Student: How does a minibinder cover a mostly helical site that has basic residues toward one end, leucine and tryptophan in the middle, and glutamates just beyond? The target is a MazG nucleotide pyrophosphohydrolase domain protein, and the binder has 91 residues.

Target sequence: MNLIMEISEFQQKMRDLYIHNDKKRGIHRTSLWLGEEMGELMSELKYSIDKIDKQAVAAEMADIYAWVASLANLLEIDLQSIILNKYDKCPKCNSDPCICEKNLP

Starting binder: SELERQIEEVERQLREAFRQAQEVDGRIMRLASRLEAVEADPGAGDYVRERRELLAEIARLEREFSGIFGRYFRLMARALELWAERERREQ

Computed backbone of the complex, before any changes:
Amino acid sequence: MNLIMEISEFQQKMRDLYIHNDKKRGIHRTSLWLGEEMGELMSELKYSIDKIDKQAVAAEMADIYAWVASLANLLEIDLQSIILNKYDKCPKCNSDPCICEKNLP
Amino acid sequence: SELERQIEEVERQLREAFRQAQEVDGRIMRLASRLEAVEADPGAGDYVRERRELLAEIARLEREFSGIFGRYFRLMARALELWAERERREQ
Repeated sequence: MNLIMEISEFQQKMRDLYIHNDKKRGIHRTSLWLGEEMGELMSELKYSIDKIDKQAVAAEMADIYAWVASLANLLEIDLQSIILNKYDKCPKCNSDPCICEKNLP
Repeated sequence: SELERQIEEVERQLREAFRQAQEVDGRIMRLASRLEAVEADPGAGDYVRERRELLAEIARLEREFSGIFGRYFRLMARALELWAERERREQ
């Protein structure tokens, strides 16, 4: 594995590992498993900050990225391209940094 | 405490829903593999009947899977409320 990995390289890795199973599962079941994984992240975050198991949280975050990549592969979406295009600046206010009042406490 | 009992119960139900979803997903994956084999040789056996039966069973299990996930999501929403309440009490 590269020590530095682009989003597109990670997406390709997930394609190489899982595309045949992802196709059998299909988009709908894959999306439901992504939802379950979000629930697992939420469960790891139920503790106060000083009690959170950061290794477990990191594992759940990696699993979430893997499911998102699986959906992107099934839909033939290039994640790196869309992320860079969408978040070049704030998509609501078109500013970098963001100046949306809704994002302020 | 009653709050801790409620948290324990919802967390138990979440684990059960997860196990059920894993089981149903695995059954669907096995049937999908069998369907692939049937479709790779349409001249063999009773292709039309076998394909129809596999598709029907997969569809039934997919409805079951969706139902389990619907319950999972409702349980998670309840868990989030209970966890937030516990956090408030611990301050």

Tutor: It has to bury nonpolar surface while accommodating charges of both signs. All the structures and binding effects here come from prediction, not measurement.

Student: Would F69M strengthen the starting binder's grip?

Tutor: Yes, it is predicted to strengthen binding. Phe69, on the binder's second helix, lies against the target's Leu32 and Glu36, and methionine keeps both partners. The binder's Glu62 also gains packing against target Arg29. A flexible chain may fit here more easily than a rigid ring. This mutant becomes the best design so far.

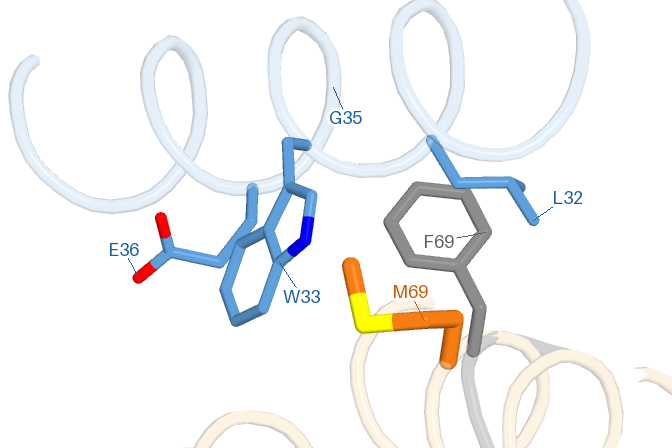
F69M beside target Leu32, Trp33, Gly35 and Glu36, with the old side chain gray, the new one orange and target residues blue. Each close-up shows one of several predicted models, with close polar atoms joined by dashes; the text goes by what most predictions agree on, which may be fewer bonds.

Student: Following D25I, how does the binder compare with the best design so far?

Tutor: It is predicted to bind far worse, so Asp25 stays. From the binder's first helix, this aspartate forms salt bridges with target Arg25 and Arg29, and both touches and hydrogen-bonds to Trp33. Isoleucine can make none of those polar interactions, which probably explains the loss, although the mutant has no reliable modelled pose to inspect.

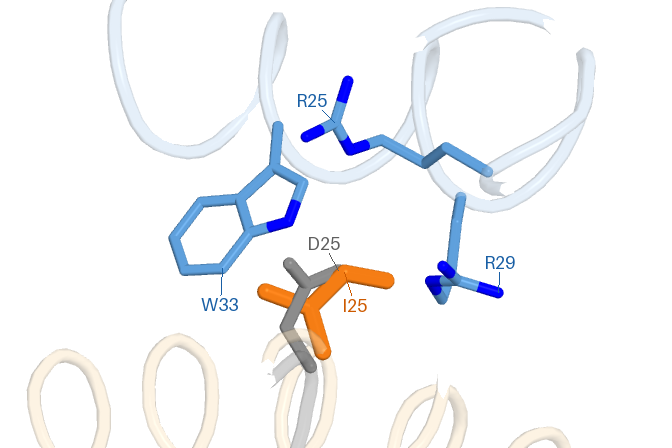
D25I laid onto the earlier design's pose, with target Arg25, Arg29 and Trp33.

Student: What is the expected effect of F65I?

Tutor: It is expected to diminish binding greatly, and is not kept. Phe65, on the binder's second helix, nestles against target Arg29, Leu32 and Trp33. This mutant cannot be placed on the target with confidence either. Hydrophobicity alone seems insufficient, perhaps because a short, branched chain lacks the ring's reach and flat face.

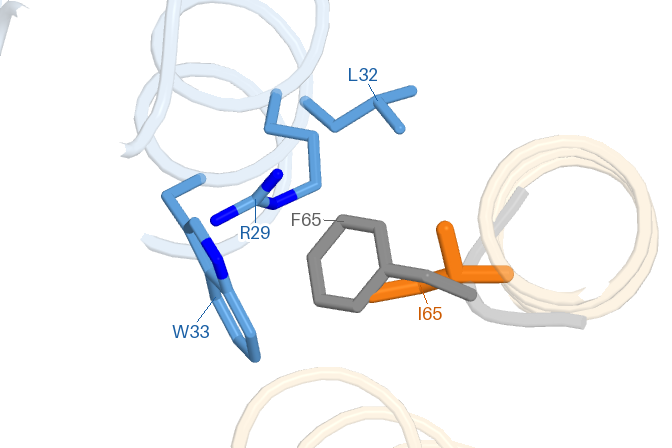
F65I with target Arg29, Leu32 and Trp33.

Student: Does the A77S mutant represent an improvement?

Tutor: No, predicted binding is about the same. Neither alanine nor serine at this position on the binder's second helix keeps steady contact with the target, so the added hydroxyl presumably has no partner there. Ala77 stays.

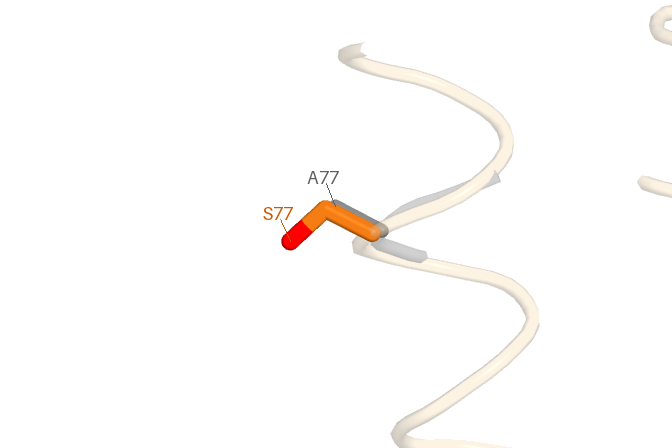
A77S, with no target residue close enough to be drawn.

Student: Can W83S be regarded as beneficial?

Tutor: No, it is predicted to be detrimental, so Trp83 stays. This large side chain on the binder's second helix rests on target Ser43 and Lys46, whereas serine reaches only Lys46. The binder's Tyr72 also loses its hydrogen bond to the backbone of target Glu36, suggesting that the tryptophan helps seat the helix.

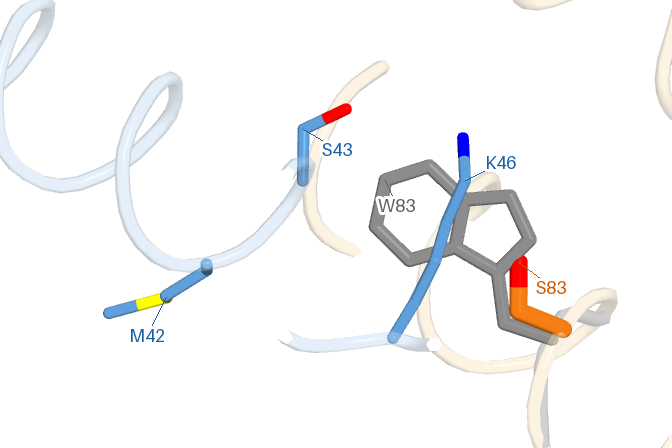
W83S with target Met42, Ser43 and Lys46.

Student: Would F18K strengthen the grip?

Tutor: Yes, the predicted gain is large. Phe18, on the binder's first helix, lies against target Trp33 and Glu36. Lysine gives up Trp33, runs alongside Glu36 and Glu40, and forms a salt bridge with Glu40. This acidic patch probably prefers a chain that offers both packing and a positive tip. The best design so far now carries F69M and F18K.

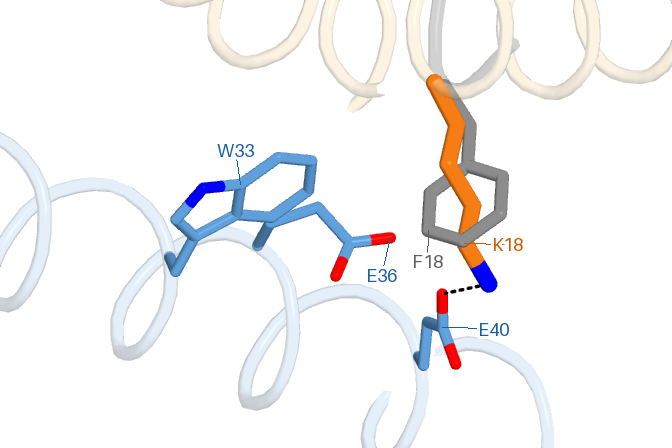
F18K with target Trp33, Glu36 and Glu40.

Student: After E36V, at the binder's own Glu36, how does binding compare?

Tutor: It is predicted to be worse, and the change is dropped. This first-helix glutamate only grazes target His20 and Lys24, and valine makes no lasting contact. Such faint contacts explain little, though losing a longer-range attraction to that basic region could matter.

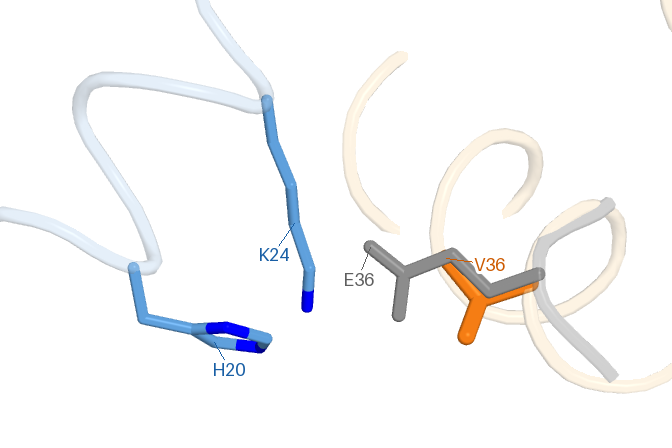
E36V with target His20 and Lys24.

Student: What should I expect from E11W with M29N?

Tutor: Expect much weaker binding, so neither is kept. Both sit on the binder's first helix. Trp11 trades the glutamate's salt bridge with target Lys46 for packing against Ser43 and Lys46, while the binder's Trp83 loses touch with target Ser43. Asn29 hydrogen-bonds to target Arg29 but abandons methionine's packing against Asn21, Lys24 and Arg25. The new contacts apparently fail to repay the losses, but the blame cannot be divided.

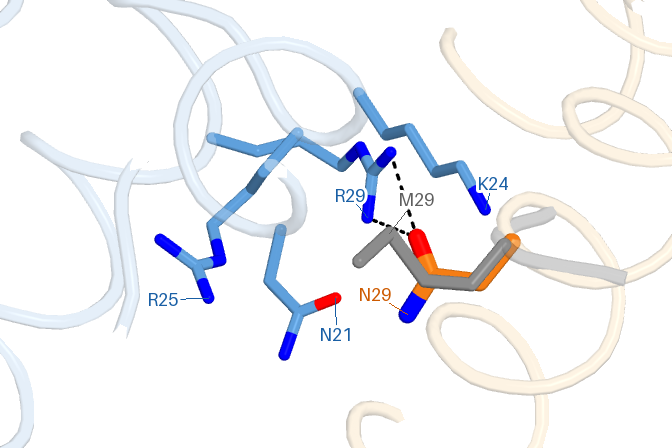
M29N with target Asn21, Lys24, Arg25 and Arg29.

Student: Is S33T an improvement?

Tutor: No, computed binding is essentially unchanged. On the binder's first helix, serine and threonine each hydrogen-bond to target Lys24. The extra methyl group seems to add nothing, and Ser33 remains in the best design so far.

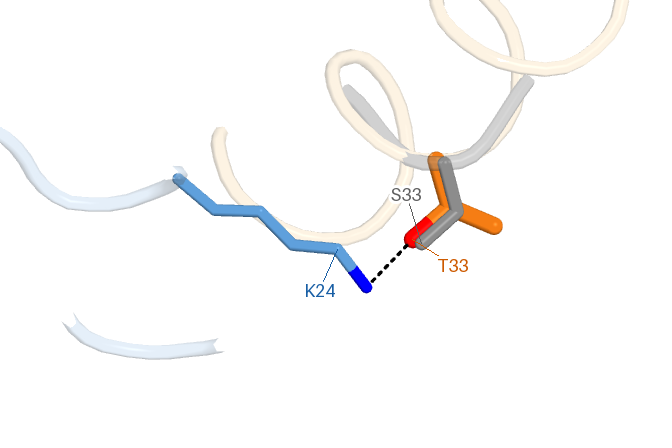
S33T with target Lys24.

Student: Can S33D with E87L be considered beneficial?

Tutor: Yes, the pair is predicted to be beneficial. The binder's Asp33 makes a salt bridge with target Lys24 in place of the hydrogen bond. Near the end of its second helix, Glu87 only brushes target Lys46 and Ser48, whereas Leu87 settles against the target's loop residues Tyr47 and Ser48. Either change or both could help, even though binder Arg86 now approaches the similarly charged target Lys46. Both join the best design so far.

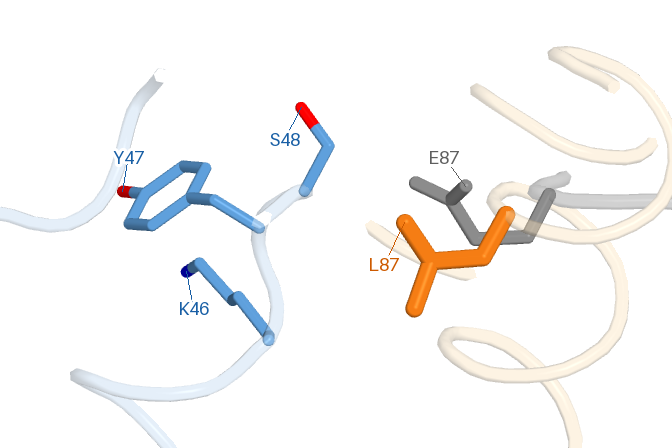
E87L with target Lys46, Tyr47 and Ser48.

Student: Following F65T and L87Y, how does the binder compare?

Tutor: It binds far worse in the prediction, and both are discarded. Binder Thr65 scarcely reaches target Leu32, where phenylalanine covers Arg29, Leu32 and Trp33. Binder Tyr87 keeps target Ser48 but loses Tyr47. Given F65I, the missing ring is a plausible contributor, though this mutant does not isolate it.

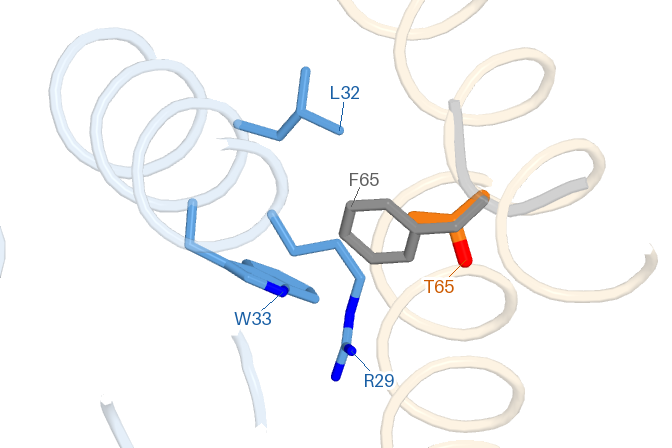
F65T with target Arg29, Leu32 and Trp33.

Student: What is the expected effect of I28L with E36D?

Tutor: They are expected to have little effect, and are not adopted. On the binder's first helix, Leu28 leans on target Arg29 just as isoleucine does. Binder Asp36 loses the faint contacts with target His20 and Lys24 but stays negative. That fits the idea that charge matters there, although the changes could also offset each other.

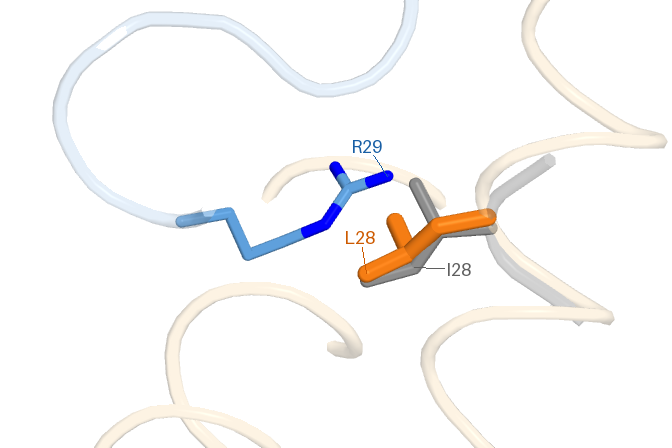
I28L with target Arg29.

Student: Does D33G with W83V improve binding?

Tutor: No, it is a large predicted regression, so neither stays. Binder Gly33 has no side chain to pair with target Lys24. Binder Val83 touches only target Lys46, where tryptophan in the best design so far spans Met42, Ser43 and Lys46. The binder also loses Asp25's salt bridge to target Arg25 and Leu87's packing against target Tyr47. Its Arg86 is no longer near target Lys46, but weakening both ends of the interface probably outweighs that relief.

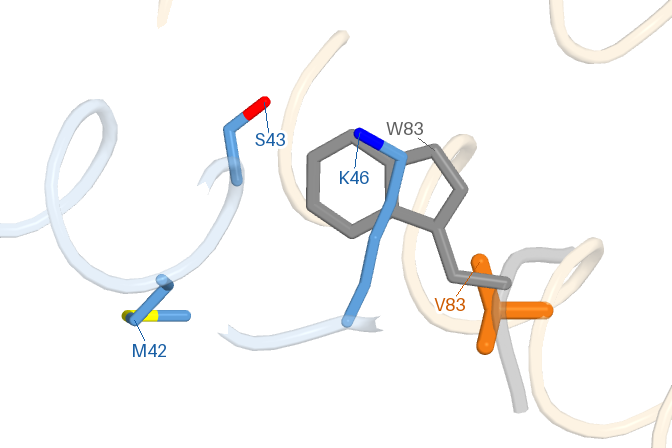
W83V with target Met42, Ser43 and Lys46.

Student: Are A21M and E36H beneficial together?

Tutor: No, they are predicted to be detrimental, and are left out. On the binder's first helix, Met21 touches target Trp33 as alanine does, gaining no new partner, and His36 has no steady contact. Crowding at binder position 21 or lost charge at 36 might be responsible, but the contacts do not settle it.

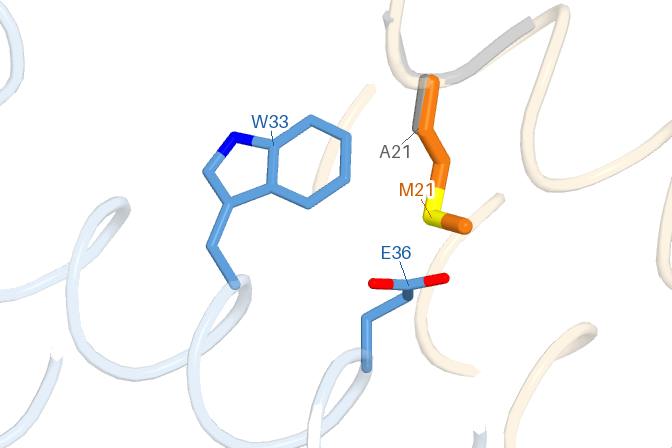
A21M with target Trp33 and Glu36.

Student: Would E62R with F73D tighten the grip?

Tutor: No, the modelled grip weakens, so neither is kept. Both lie on the binder's second helix. Arg62 replaces a salt bridge to target Arg29 with a likely repulsion, and Asp73 loses phenylalanine's packing against target Leu32 and Gly35. Binder Asp25 also loses its hydrogen bond to target Trp33. New contacts from binder Met69 to target Trp33 and binder Tyr72 to target Gly39 apparently do not compensate. Either change could cause the decline.

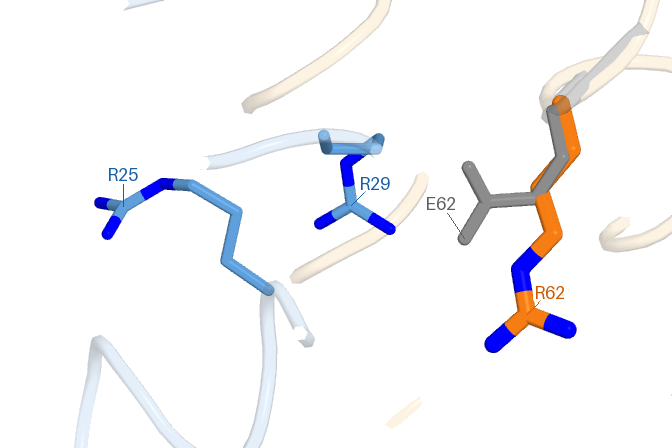
E62R with target Arg25 and Arg29.

Student: After G67A and R74G, how does the binder compare?

Tutor: It is predicted to bind comparably. Both positions are on the binder's second helix, and neither steadily engages the target before or after, which probably explains the indifference. Neither change is carried forward.

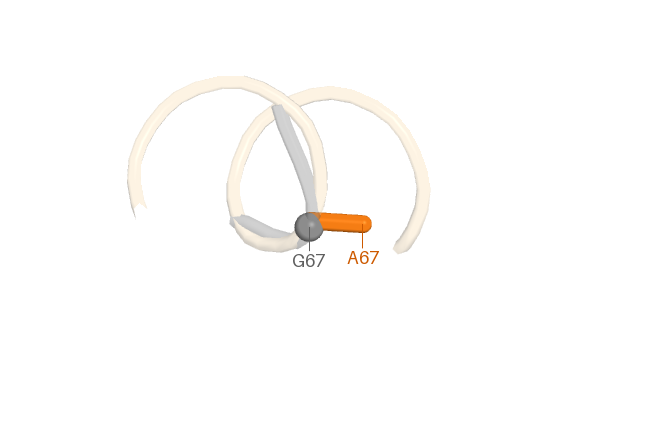
G67A, with no target residue near enough to be drawn.

Student: Which design ranks best overall?

Tutor: The one carrying F18K, S33D, F69M and E87L. It is predicted to bind far better than the start, and its interface is modelled with confidence.

Its sequence is: SELERQIEEVERQLREAKRQAQEVDGRIMRLADRLEAVEADPGAGDYVRERRELLAEIARLEREFSGIMGRYFRLMARALELWAERLRREQ

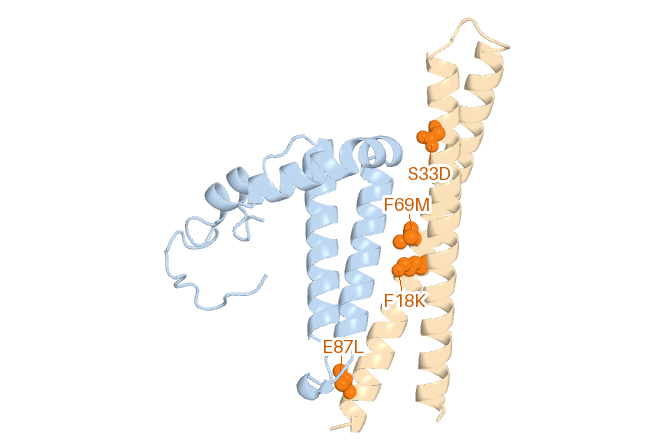
The whole final complex, with the target pale blue, the binder pale orange and side chains that differ from the start as orange spheres.

Student: So what does this target want from a binder?

Tutor: The predictions favor matched charges around a nonpolar centre. On the binder's first helix, the clearest cases are Asp25, facing target Arg25, Arg29 and Trp33, and Lys18, which bridges to both target Glu36 and Glu40 in the final model. On its second helix, they favor an aromatic ring at 65 over target Leu32 and Trp33, a flexible methionine at 69, and a bulky tryptophan at 83 across target Met42, Ser43 and Lys46.

Support for the binder's Asp33 and Leu87, and for keeping its acidic Glu11 and Glu62 and nonpolar Met29 and Phe73, comes only from paired changes. An acid at binder position 36 also seems useful despite scant contact. The predictions argue against shrinking the aromatics at 65 and 83, or removing or reversing the acids that face the target's basic residues. The changes tried away from the interface offer no predicted gain.